Mutational analysis of a minibinder against a low molecular weight phosphotyrosine protein phosphatase

The target is the low molecular weight phosphotyrosine protein phosphatase from Ustilaginomycotina.

Target sequence: MSPEPINVLFCCLGNICRSPMAEAVFRHAVQKQRADDHFGVIDSCGTADYHEGEEPHSTTVKVCQENQVPINHIARAITRDDFYKFHYIFGMDTNNVKNLQRMQPKDSKAQVKLFSAFDDNATVMDPYYIGTSAFYTVFEQCQRYSRAFLDTLQRGSNAQL

Starting binder sequence: MDDEEFEREFEALIEELERDYRAAESREERARLLREYLEEFAALIERYPEAAAGFVESVDQDAVFDRYDDNPPMLNAYDEILNRLKGLSRGRQ

All structures and outcomes described here are computed predictions, plausible but untested by experiment.

The first mutant is N76→I, in binder helix 5. N76 rests against target L13 and A48 and hydrogen bonds to N99 and to both the backbone and side chain of T47. Predicted binding is much weaker than for the starting design. No reliable bound pose emerges, probably because the isoleucine side chain cannot supply those hydrogen bonds.

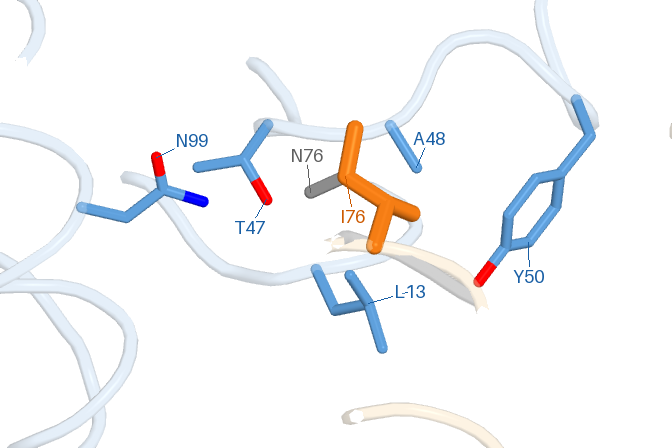
N76→I overlaid on the earlier pose near target L13, T47 and N99, with the old side chain gray, the new one orange and target residues blue. Only one of the repeated predictions is pictured each time, with dashes for its possible hydrogen bonds; the text goes by what most predictions agree on, which may be fewer bonds.

F65→M/D66→E alters helix 4, where F65 lies across target N95, K98, N99 and R102, with a backbone hydrogen bond to R102, and D66 only grazes R102. The pair gives a large predicted loss. The binder cannot be placed with confidence; removal of the aromatic ring may be responsible, although this mutant does not separate the two mutations.

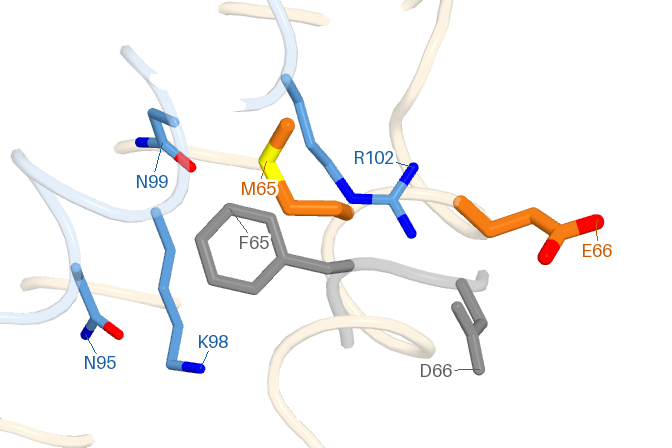
F65→M/D66→E beside target N95, K98, N99 and R102.

N83→W/R84→Y puts two aromatic residues into helix 5. Binder N83 hydrogen bonds to target D126, and both original residues contact target Y129. The mutant scores far below the starting design. Its pose is uncertain, but the rings may crowd this target loop while sacrificing the bond to D126.

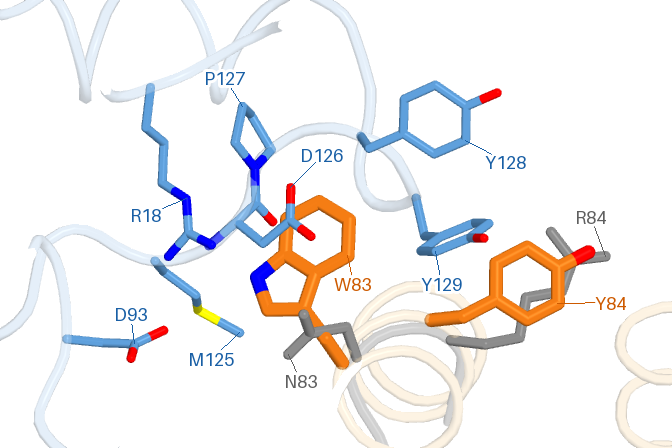
N83→W/R84→Y overlaid on the earlier pose near target D126 and Y129.

D62→G removes a helix 4 carboxylate that forms a salt bridge with target K98. The mutation is predicted to weaken binding greatly. No dependable complex results, plausibly because glycine both gives up the charge pair and makes the helix less stable.

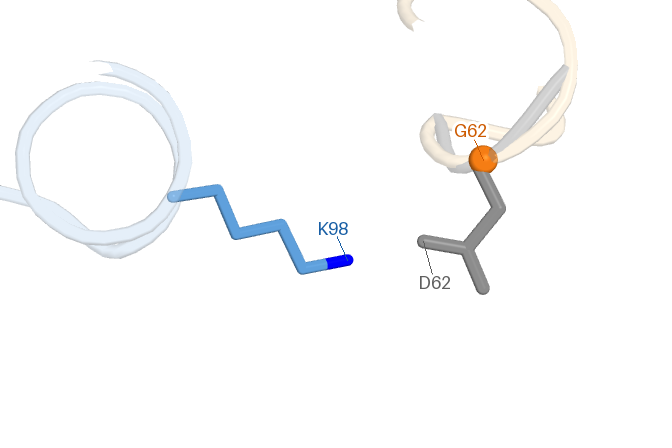
D62→G overlaid on the earlier pose near target K98.

R84→Q changes a helix 5 arginine that leans on target Y129. The predicted loss is large, and the binding mode is unresolved. Glutamine is shorter and ends in a polar amide, so it may offer the tyrosine ring too little nonpolar surface.

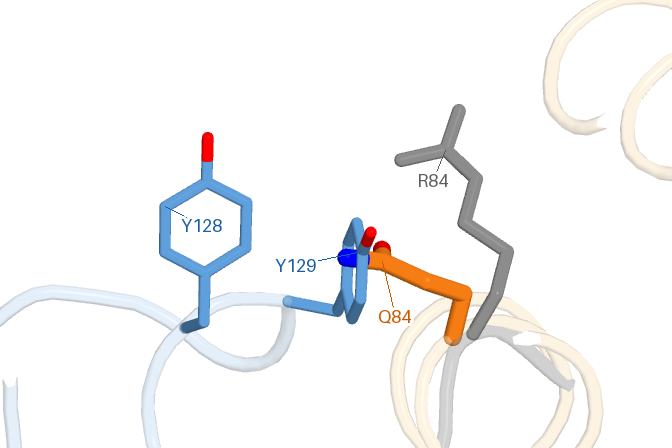
R84→Q overlaid on the earlier pose near target Y128 and Y129.

F65→M, this time alone, replaces the ring that covers target N95, K98, N99 and R102. It scores far below the starting design and has no reliable pose, so the loss does not require D66→E. A flexible methionine probably cannot match a broad, flat ring on this target helix.

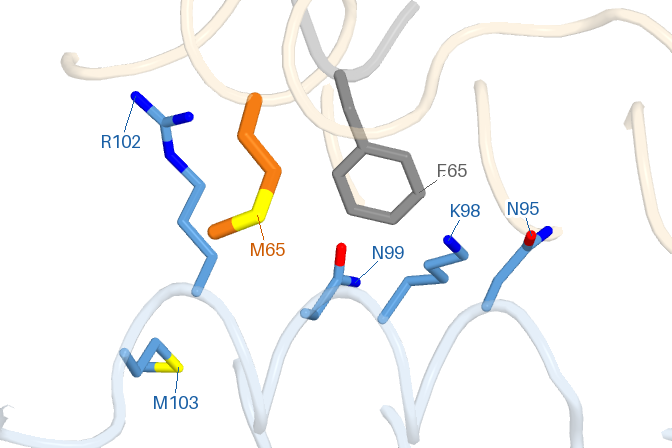
F65→M beside target N95, K98, N99 and R102.

R90→V lies near the end of helix 5, where the arginine contacts target M125 and I130. Predicted binding is stronger. Valine keeps both contacts, and a compact hydrophobic group likely suits these nonpolar partners better than a long, charged one. This mutant becomes the best design so far, and R90→V is carried forward.

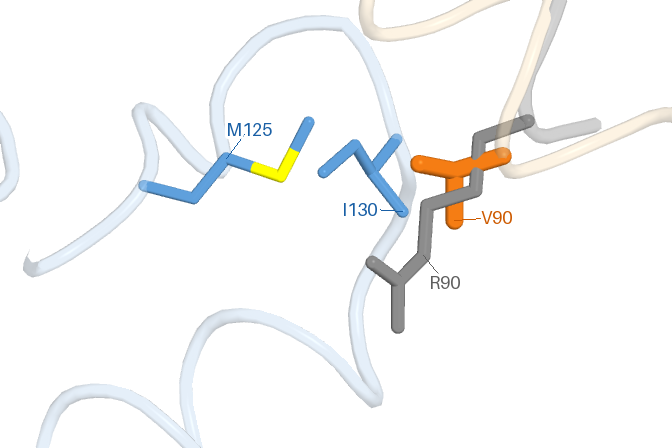
R90→V beside target M125 and I130.

L75→G/N76→G strips two adjacent side chains from helix 5. L75 brushes target N99 and R102, while N76 contacts target L13 and A48 and hydrogen bonds to T47 and N99. The mutant scores far below the best design so far. G75 makes no lasting contact, and G76 only skims target L13, A48 and Y50. The rest of the interface shifts: binder D62 and D69 lose their salt bridges to target K98 and R102, while binder D66 gains one to R102. Lost hydrogen bonds and a more flexible helix could both contribute.

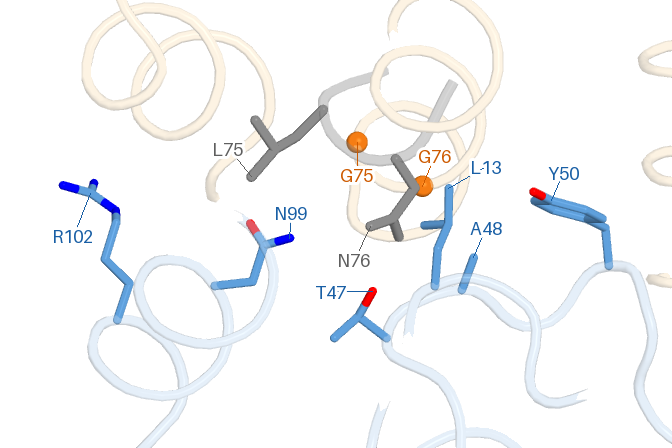
L75→G/N76→G beside target L13, T47, A48, N99 and R102.

R27→H/L75→R spans helices 2 and 5. In the best design so far, R27 contacts target D49 and forms a salt bridge with E52, and L75 lightly touches target N99 and R102. The result is a predicted loss. H27 still meets D49 but lacks the salt bridge, whereas R75 adds a hydrogen bond to N99. The new bond may not offset the lost charge pair, though neither mutation is isolated here.

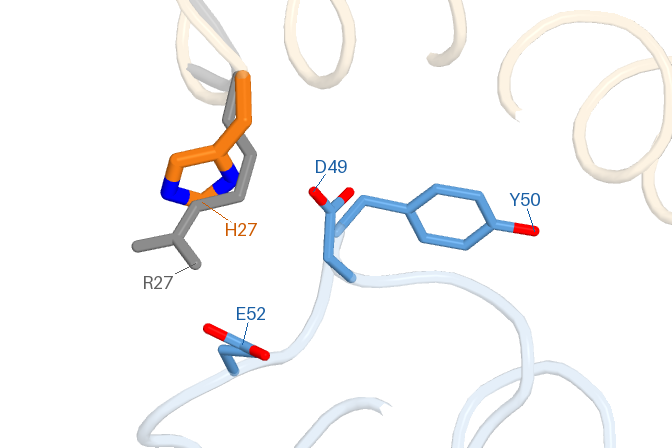
R27→H beside target D49, Y50 and E52.

R27→G deletes the helix 2 side chain that reaches target D49 and E52. Predicted binding is much weaker, with no well-defined pose. Together with the histidine mutant, this suggests that the acidic target loop favors a long, positively charged partner.

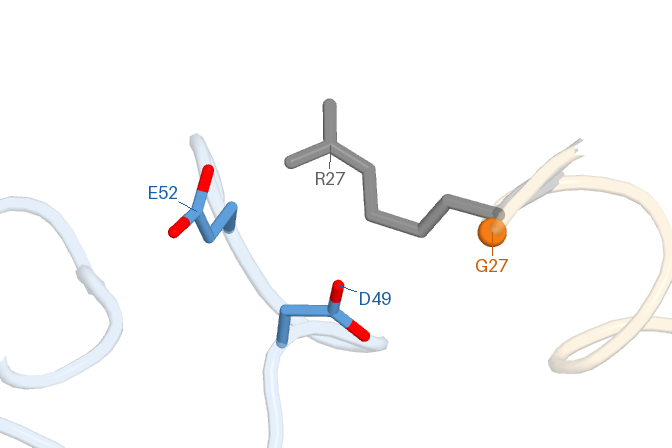
R27→G overlaid on the earlier pose near target D49 and E52.

D79→L/G91→R changes two sites in helix 5. D79 sits against target L13 and hydrogen bonds to N95, while G91 has no consistent contact. The pair is predicted to strengthen binding greatly. L79 lies against both L13 and N95, and R91 just reaches target Y129 and I130. Binder Q61 also gains a hydrogen bond to the backbone of target T94 and a contact with K98. Leucine plausibly avoids the cost of burying a charge beside L13, and arginine may steady the helix better than glycine, but their shares are unknown. Both mutations are carried forward.

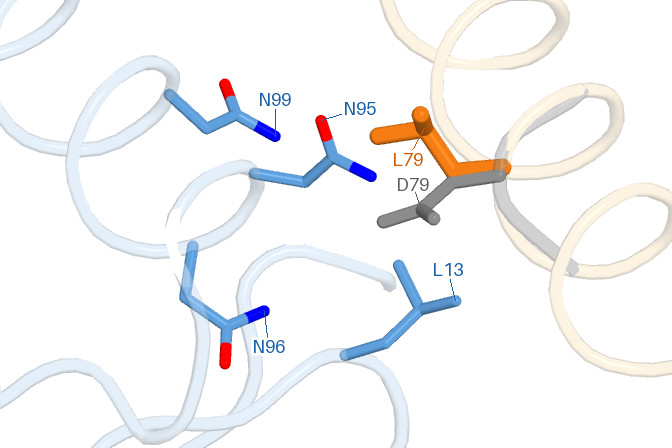
D79→L beside target L13, N95 and N99.

F65→I places a branched aliphatic residue in helix 4, where phenylalanine spans target N95, K98, N99 and R102. A large predicted loss follows, and the complex is not confidently modelled. As with methionine, hydrophobic character alone appears insufficient without the shape of the ring.

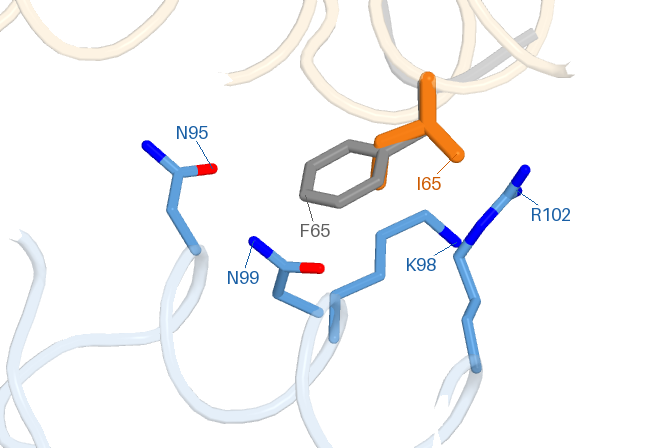
F65→I overlaid on the earlier pose near target N95, K98, N99 and R102.

N76→F replaces the helix 5 amide that sits by target L13 and A48 and hydrogen bonds to N99 and the T47 backbone. It scores far below the best design so far. No trustworthy pose is available, but the ring cannot make those bonds and is probably too bulky for the site.

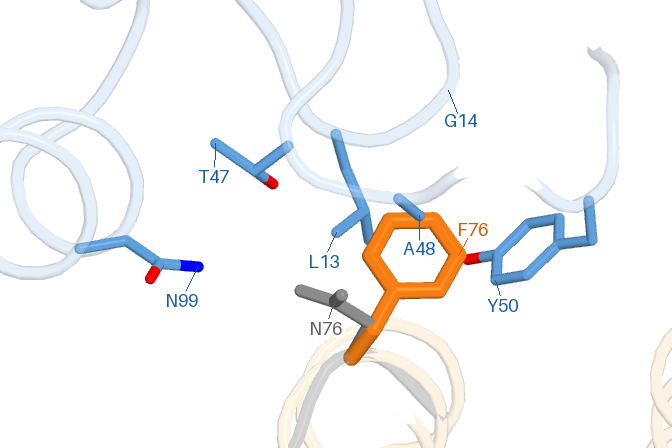
N76→F overlaid on the earlier pose near target L13, T47, A48 and N99.

F65→I/D69→L changes both the ring lying on the target helix and a binder loop aspartate that forms a salt bridge with target R102. Predicted binding is much weaker, and the binder has no settled placement. Because F65→I alone already gives a large predicted loss, the effect of D69→L cannot be judged.

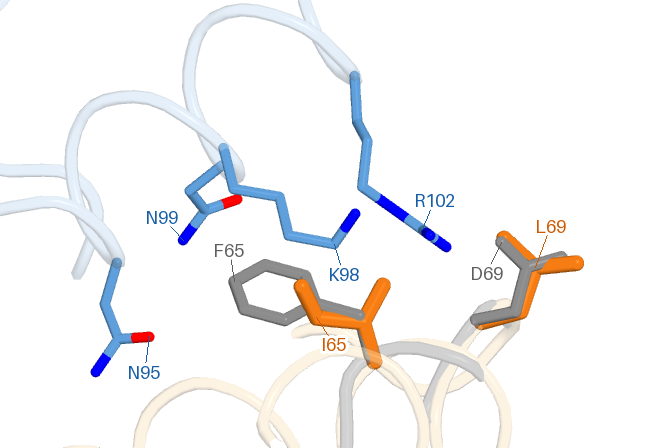
F65→I/D69→L overlaid on the earlier pose near target N95, K98, N99 and R102.

N76→G/G87→A removes the helix 5 amide bonded to target T47 and N99 and adds a methyl group further along, where G87 grazes target Y129 and I130. The combination is predicted to weaken binding sharply. G76 keeps only glancing contacts with target L13, A48 and Y50. A87 fits against Y129 and I130, and binder R91 gains a hydrogen bond to the Y129 backbone. These additions apparently cannot make up for the asparagine, consistent with the other mutants at position 76.

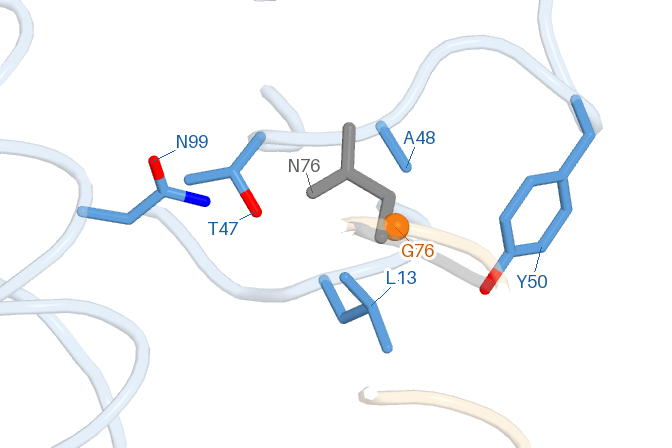
N76→G beside target L13, T47, A48, Y50 and N99.

R84→M exchanges the helix 5 arginine resting on target Y129 for an uncharged side chain. The mutant scores above the best design so far. Methionine retains the Y129 contact. Given the predicted loss with glutamine, albeit in an earlier background, the tyrosine seems to favor a long, flexible chain with nonpolar surface and to need no positive charge. R84→M is carried forward.

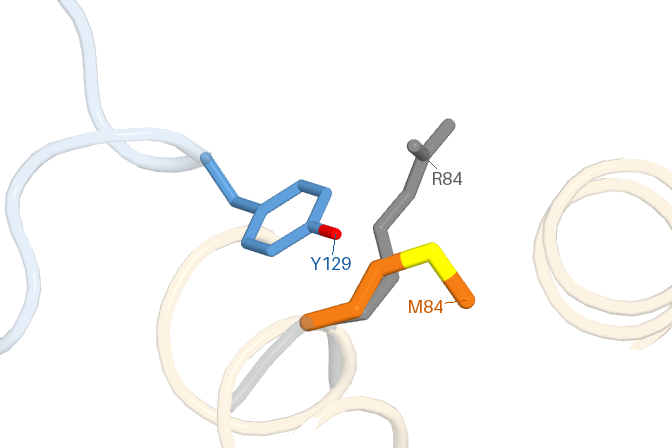
R84→M beside target Y129.

L79→I moves the branch point of the helix 5 side chain that contacts target L13 and N95. Predicted binding is essentially unchanged. Isoleucine touches the same two residues, suggesting that the site accepts either aliphatic shape. Leucine is retained.

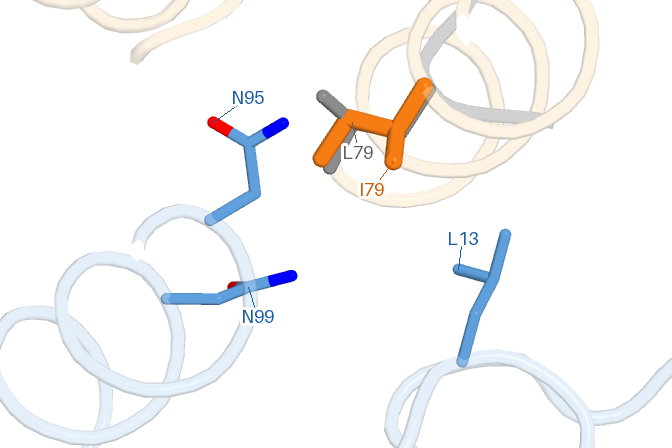
L79→I beside target L13, N95 and N99.

The best design overall is D79→L/R84→M/R90→V/G91→R. Its predicted binding is much stronger than that of the starting design, and its interface is modelled with confidence.

Final binder sequence: MDDEEFEREFEALIEELERDYRAAESREERARLLREYLEEFAALIERYPEAAAGFVESVDQDAVFDRYDDNPPMLNAYLEILNMLKGLSVRRQ

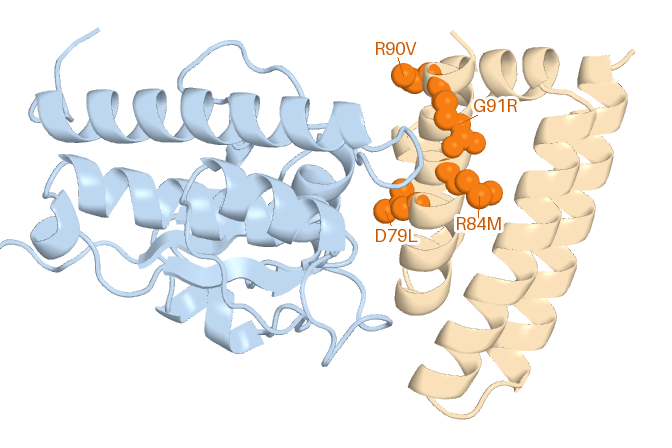
The whole final complex, with the target pale blue, the binder pale orange and the side chains that differ from the start as orange spheres.

The predictions favor an interface carried mainly by binder helices 4 and 5. Position 76 calls for asparagine, which hydrogen bonds to target T47 and N99, and position 65 for a phenylalanine ring across target N95, K98, N99 and R102. Complementary charges are favored at binder D62 and R27, opposite target K98 and E52. Binder D69, E80 and N83 add polar contacts with target R102, the Y50 and Y129 pair, and D126, respectively, although none is tested alone.

Where the target presents nonpolar surface, the predictions favor nonpolar binder side chains: leucine or isoleucine at 79 against target L13 (tested only alongside binder R91), methionine at 84 against target Y129, and valine at 90 against target M125 and I130. They disfavor glycine at binder positions 27, 62 and 76, hydrophobic replacements at 76, methionine or isoleucine at 65, glutamine at 84, and a pair of bulky aromatic residues at 83 and 84.